The target is a DUF1488 family protein from Alcaligenaceae. Its binding site combines hydrophobic and charged side chains on helices with neighboring loops and a little strand.

Target sequence: MGVDESVKYQISPARIIFSFHTAENQKVIAQVSLYALERLVGRELRNADMCLEAYVLHKEAIHSVVLDRRGTSDSELITVTLPDVLKIKLTANEASLDAS

The starting design, a 79-residue minibinder: SLSDFEIVLLKVYILSPTKFRVIAYDKNGNKIYDPRRVLDKEEVKDLVEEIAKALGLEVEFIPDPKYPNILNINFKPKQ

Structure prediction before any mutation:
């Protein structure tokens, strides 16, 4: 079972690059921007360690956005953006209101 | 598919040629992103590009009519 999840902080632009495996055991590589992470935690992120902690804390939500945007195509690198995470809060509220 | 938390305005406060603060607002004037830290020019550029690309919006740069150290960046639908 050579399954690896990785996480790495990069600059220019500041972001977290990460990988995970889908339920179909396909490896996915994606990114989340500093600005998205700051919005998720609600505070400034001043260094790599804080960004990594923010990623770990919100990992499930971030992976969910990647999976939703990925669809059946795997040809494009997905970056979870500030607008994406603003939509996460709306989607969660609507799921709560619309359980059908 | 657009949400109520759509960014329409980014106010850029010019502290120096290399130091900026930013606040993003929705259409109702609510702050929806305020990192409370100083950004450099590349970070501001990266943020503007991220918002415009993700939302498919055009960018309009409007110097603030009252305060010369404030740049208002409007995100608006493409024609």
């Amino acid at each position: 079972m050579g399954v690896d999840e990785s996480v790495k902080y990069q600059i220019s632009p500041a972001r977290i690059i990460f990988s995970f495996h889908t339920a179909e055991n396909q490896k996915v590589i994606a990114q989340v921007s500093l600005y998205a992470l700051e919005r998720l935690v609600g505070r400034e992120l001043r260094n790599a360690d804080m960004c990594l902690e923010a990623y770990v804390l919100h990992k499930e939500a971030i992976h969910s956005v990647v999976l939703d945007r990925r669809g059946t195509s795997d040809s494009e690198l997905i970056t979870v953006t500030l607008p994406d995470v603003l939509k996460i809060k709306l989607t969660a509220n609507e799921a709560s209101l619309d359980a059908s | 598919s657009l949400s109520d938390f759509e960014i329409v305005l980014l106010k850029v406060y010019i502290l120096s040629p290399t130091k900026f603060r930013v606040i993003a607002y929705d259409k109702n004037g609510n702050k929806i992103y305020d990192p409370r830290r100083v950004l450099d020019k590349e970070e501001v550029k990266d943020l503007v590009e991220e918002i415009a690309k993700a939302l498919g919006l055009e960018v309009e740069f409007i110097p603030d009519p009252k305060y010369p150290n404030i740049l208002n960046i409007n995100f608006k639908p493409k024609q």

The site includes the target's Tyr35, Glu38 and Arg39, and a nonpolar patch formed by its Leu82, Pro83 and Leu86. All structures and binding outcomes here are computational predictions, not measurements. Each trial edits the best binder so far, called the incumbent.

## Trial 1

What follows from glutamate in place of Ser3, which has no steady target contact, and proline in place of Ile7, which rests against target Leu82 and Leu86?

The calculation strongly disfavors the pair. Neither new residue holds a contact, and binder Ala54 leaves target Thr81 while binder Ile51 meets target Pro83. Lost hydrophobic packing at position 7 is a plausible cause, though this trial cannot separate the edits.

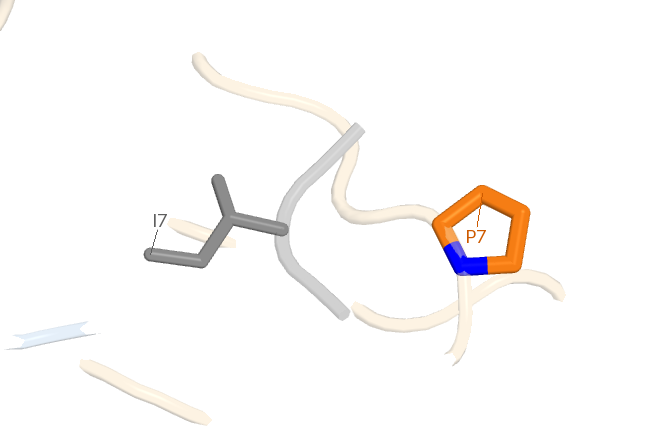
Proline in place of Ile7, with the old binder overlaid on the new pose, the old side chain gray and the new orange; target residues, blue in close-ups, are too distant to draw. The close-ups each come from a single predicted structure, whose polar contacts are dashed; some don't hold up in repeat predictions, and the text doesn't count them.

## Trial 2

Binder Leu39 grazes target Tyr35, and Asp46, in the binder's first helix, lies against target Pro13. What about methionine in place of Leu39 and asparagine in place of Asp46?

Together they are predicted to be helpful, and both enter the incumbent. Met39 settles against Tyr35, while Asn46 only brushes Pro13 and Tyr35. Binder Pro35 gains packing with target Glu38 and Glu44, plus a backbone-to-backbone hydrogen bond with the latter. Flexible methionine may fit the aromatic ring better, but neither edit can be credited alone.

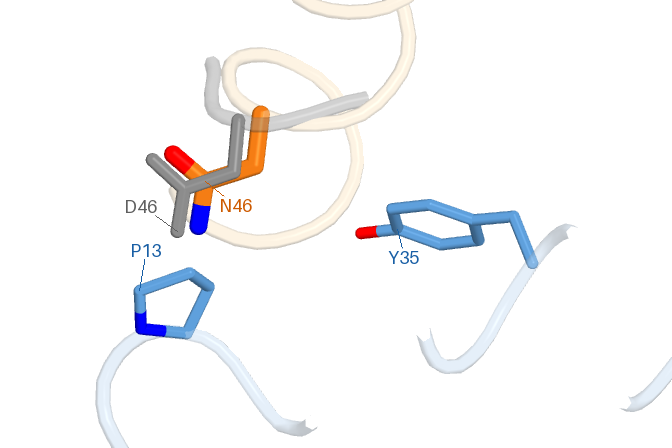
Asparagine in place of Asp46, with target Pro13 and Tyr35.

## Trial 3

How does proline in place of Ile7, the loop residue touching target Leu82 and Leu86, fare alone?

It is predicted to be very harmful. No reliable pose emerges. Proline has less reach than isoleucine and restricts the backbone, and either could pull this loop off the leucines.

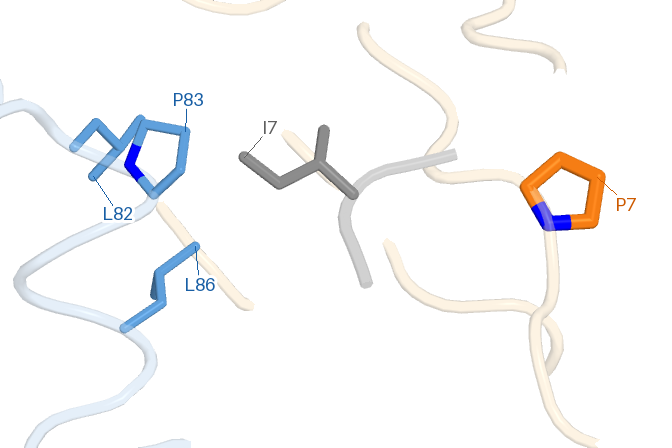
Proline in place of Ile7, overlaid on the earlier pose, with target Leu82, Pro83 and Leu86.

## Trial 4

The binder's helical Leu47 leans on target Tyr35. What does valine in place of Leu47 do?

The calculation strongly disfavors the edit. Valine still meets Tyr35, so the contacts do not explain the result. Its shorter, beta-branched side chain may fill the space less well or suit the helix poorly.

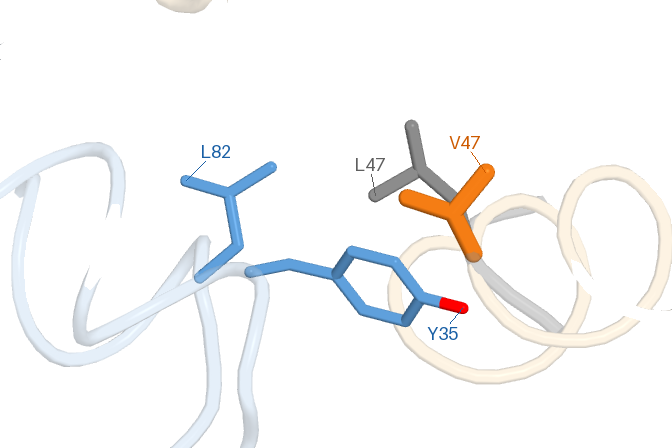
Valine in place of Leu47, with target Tyr35 and Leu82.

## Trial 5

From a binder loop, Ile32 contacts target Leu86 and hydrogen-bonds through its backbone to target Arg39. How does leucine in place of Ile32 compare?

The calculation favors it, and Leu32 joins the incumbent. Both interactions persist, leaving the gain unexplained by contacts. Moving the branch point outward may ease the loop's conformation or its fit against Leu86.

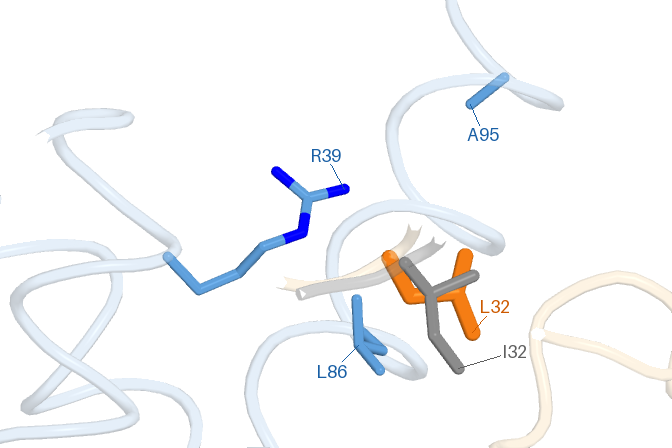
Leucine in place of Ile32, with target Arg39, Leu86 and Ala95.

## Trial 6

Binder Pro35 sits in a loop against target Glu38 and Glu44, sharing a backbone hydrogen bond with Glu44. What comes of phenylalanine in place of Pro35?

This is predicted to be very harmful, and the binder cannot be placed with confidence. Proline's rigidity may be what shapes this loop for backbone pairing.

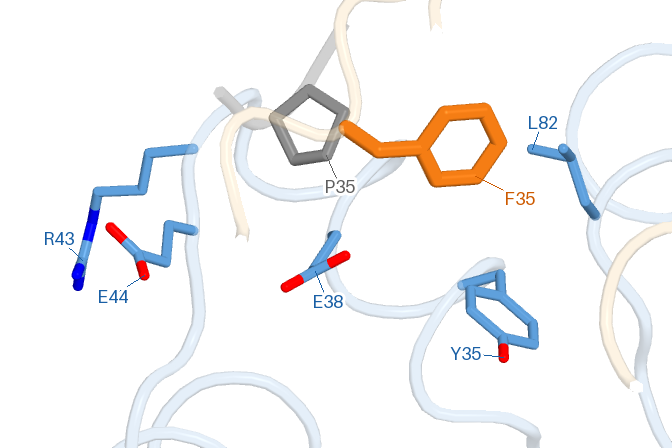
Phenylalanine in place of Pro35, overlaid on the earlier pose, with target Tyr35, Glu38, Arg43 and Glu44.

## Trial 7

What happens with tyrosine in place of Phe5, a loop residue resting on target Leu90?

The edit is predicted to be harmless but no improvement, so the incumbent stays. Tyr5 only skims target Leu86. The ring's exact placement appears to matter little.

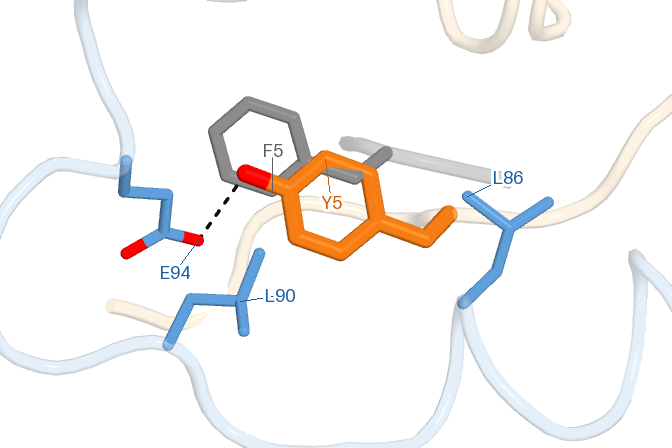
Tyrosine in place of Phe5, with target Leu86, Leu90 and Glu94.

## Trial 8

What if tyrosine in place of Phe5, which contacts target Leu90, comes with lysine in place of Arg36, a loop residue grazing target Glu44?

The combination is disfavored by the calculation. Tyr5 lies against target Leu86, Lys36 has no lasting contact, and binder Pro35 loses its backbone bond to Glu44. Since tyrosine alone changes little, suspicion falls on lysine: arginine may help position the loop.

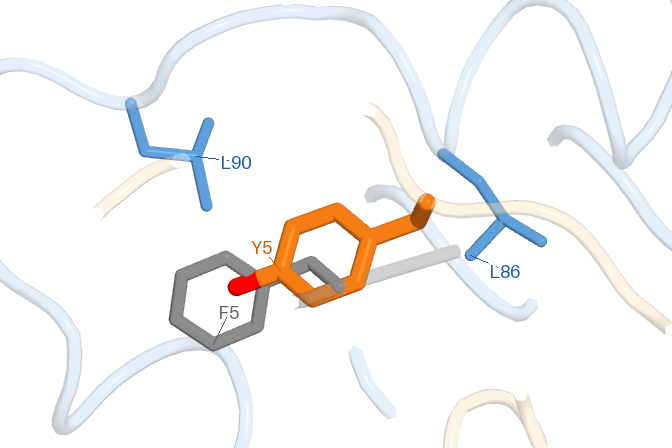
Tyrosine in place of Phe5, with target Leu86 and Leu90.

## Trial 9

Binder loop residues Leu2 and Arg36 lightly touch target Leu90 and Glu44, respectively. What is the effect of glutamate in place of Leu2 and lysine in place of Arg36?

The calculation strongly disfavors them. Neither keeps a steady contact, the binder shifts, and its Pro35 loses both packing with target Glu38 and the bond to Glu44. That bond also disappears with Lys36 in trial 8, and a charge may be unwelcome near Leu90, but each edit's share is uncertain.

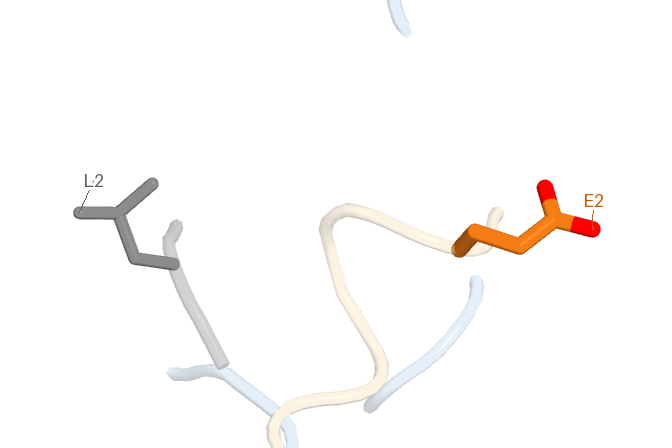
Glutamate in place of Leu2, with the old binder overlaid on the new pose and no target residue near enough to draw.

## Trial 10

Binder Phe5 meets target Leu90, whereas loop residue Asn28 has no lasting target contact. What about tyrosine in place of each?

The pair is predicted to be neutral and is not kept. Tyr5 retains the Leu90 contact, and Tyr28 finds no steady partner, which probably leaves the interface much as it is.

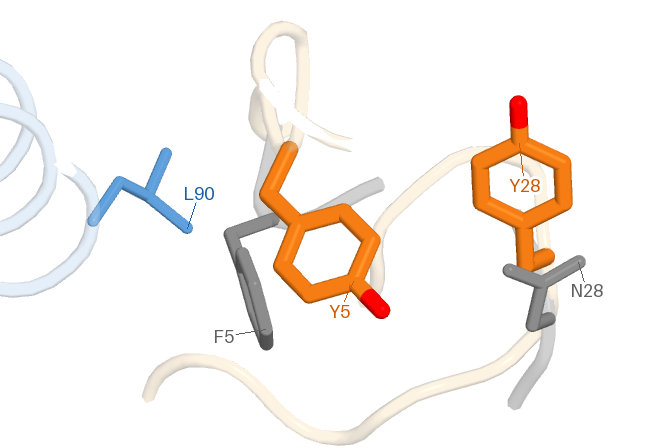
Tyrosines in place of Phe5 and Asn28, with target Leu90.

## Trial 11

Binder Ile7 covers target Leu82 and Leu86, and Arg36 brushes target Glu44. How do proline in place of Ile7 and lysine in place of Arg36 fare?

They are strongly disfavored by the calculation, yielding no dependable pose. Proline does this alone in trial 3, so little can be learned about lysine.

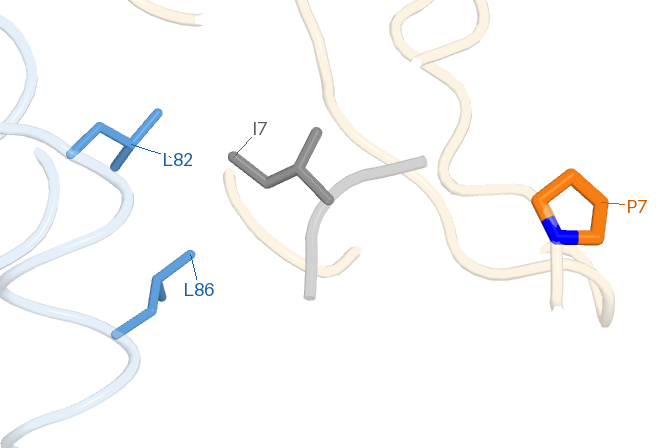
Proline in place of Ile7, overlaid on the earlier pose, with target Leu82 and Leu86.

## Trial 12

In the binder's first helix, Glu43 hydrogen-bonds through its backbone to target Tyr35. What does alanine in place of Glu43 change?

The predicted harm is large. Ala43 has no steady contact, and binder Ile7 and Leu55 lose target Leu82 and Pro83, respectively, while binder Phe5 picks up target Leu86 and Lys89. Alanine has the same backbone, so the glutamate side chain may help seat the helix indirectly.

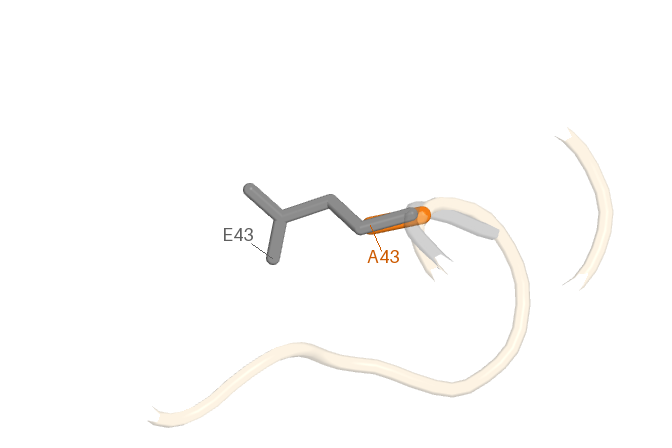
Alanine in place of Glu43, with the old binder overlaid on the new pose and no target residue within drawing range.

## Trial 13

What results from asparagine in place of Pro35, which nestles against target Glu38 and Glu44 and bonds to the latter's backbone?

The calculation strongly disfavors it and gives no trustworthy pose. A small polar residue fares like bulky phenylalanine, suggesting that proline's constrained backbone is what matters.

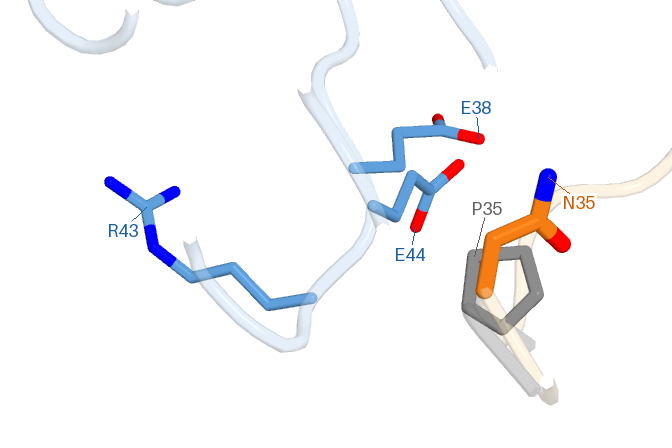
Asparagine in place of Pro35, overlaid on the earlier pose, with target Glu38, Arg43 and Glu44.

## Trial 14

Binder Ile7 engages target Leu82 and Leu86, and Pro35 engages target Glu38 and Glu44. What about proline in place of Ile7 with phenylalanine in place of Pro35?

This pairing is predicted to be very harmful. Its placement is uncertain, as with each edit alone, and nothing suggests that one compensates for the other.

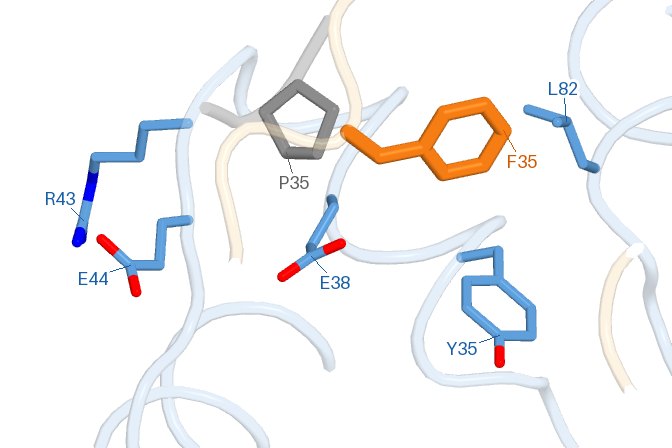
Phenylalanine in place of Pro35, overlaid on the earlier pose, with target Tyr35, Glu38, Glu44 and Leu82.

## Trial 15

Binder Phe5 touches target Leu90, and Ile7 touches target Leu82 and Leu86. What follows from tyrosine in place of Phe5 and proline in place of Ile7?

The variant is strongly disfavored by the calculation and has no reliable pose. Tyrosine is tolerated alone, making proline the likely cause.

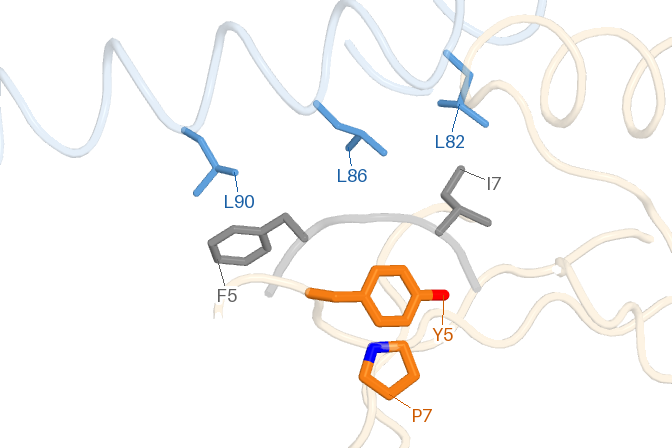
Tyrosine in place of Phe5 and proline in place of Ile7, overlaid on the earlier pose, with target Leu82, Leu86 and Leu90.

## Trial 16

With Leu32 in the incumbent, Ile7 still contacts target Leu82 and Leu86. How does proline in place of Ile7 fare here?

Again it is predicted to be very harmful, leaving the pose unresolved. The need for isoleucine's reach or backbone freedom seems to hold with either residue at position 32.

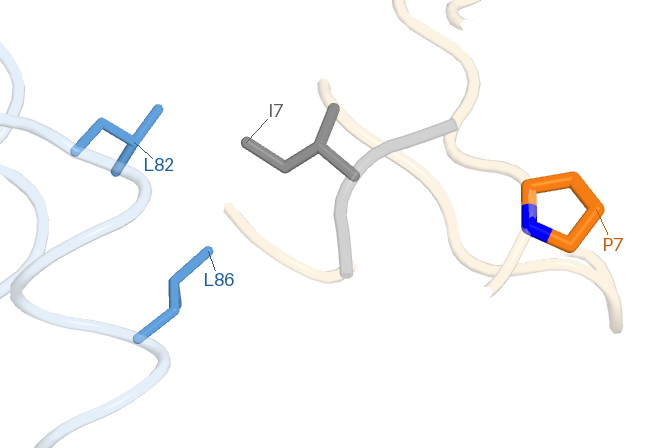
Proline in place of Ile7, overlaid on the earlier pose, beside target Leu82 and Leu86.

## Trial 17

Binder Ile7 rests on target Leu82 and Leu86, and Leu47 on target Tyr35. What comes of glycine in place of Ile7 and tyrosine in place of Leu47?

The calculation strongly disfavors the pair and cannot confidently position the binder. Glycine removes a hydrophobic side chain, and tyrosine may crowd Tyr35; either could be responsible.

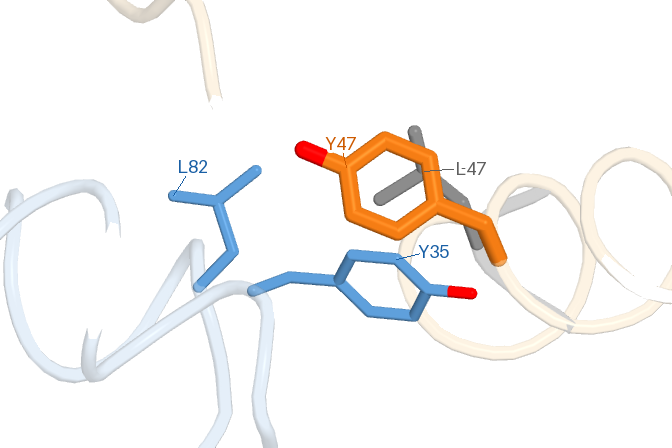
Tyrosine in place of Leu47, overlaid on the earlier pose, with target Tyr35 and Leu82.

## What the predictions favor

The best design, from trial 5, carries Leu32, Met39 and Asn46 and is strongly favored over the start by the calculation.

Final sequence: SLSDFEIVLLKVYILSPTKFRVIAYDKNGNKLYDPRRVMDKEEVKNLVEEIAKALGLEVEFIPDPKYPNILNINFKPKQ

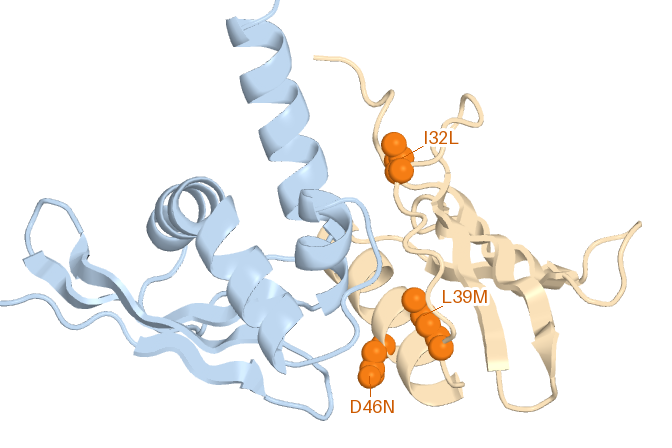
The final complex, with the target pale blue, the binder pale orange and side chains that differ from the start as orange spheres.

The predictions favor aliphatic side chains over the target's Leu82, Pro83 and Leu86, supplied by binder Ile7, Leu32, Ile51, Ala54 and Leu55. At binder position 5, phenylalanine and tyrosine serve about equally. Around target Tyr35, the predictions favor the sizable nonpolar surfaces of binder Tyr33, Met39 and Leu47, with glutamate kept at position 43.

Polar contacts complete the modelled interface. Binder Tyr33 hydrogen-bonds to target Glu38, and binder Arg37 forms a salt bridge with it. Binder Glu50 bonds to target Ser33 and the backbone of Leu82. These three binder residues are never edited, so their importance is inferred from structure. Binder Pro35 pairs its backbone with target Glu44, and arginine appears preferable to lysine beside it at position 36.

The predictions argue most clearly against proline at binder position 7, replacing Pro35, shortening Leu47 to valine and trimming Glu43 to alanine.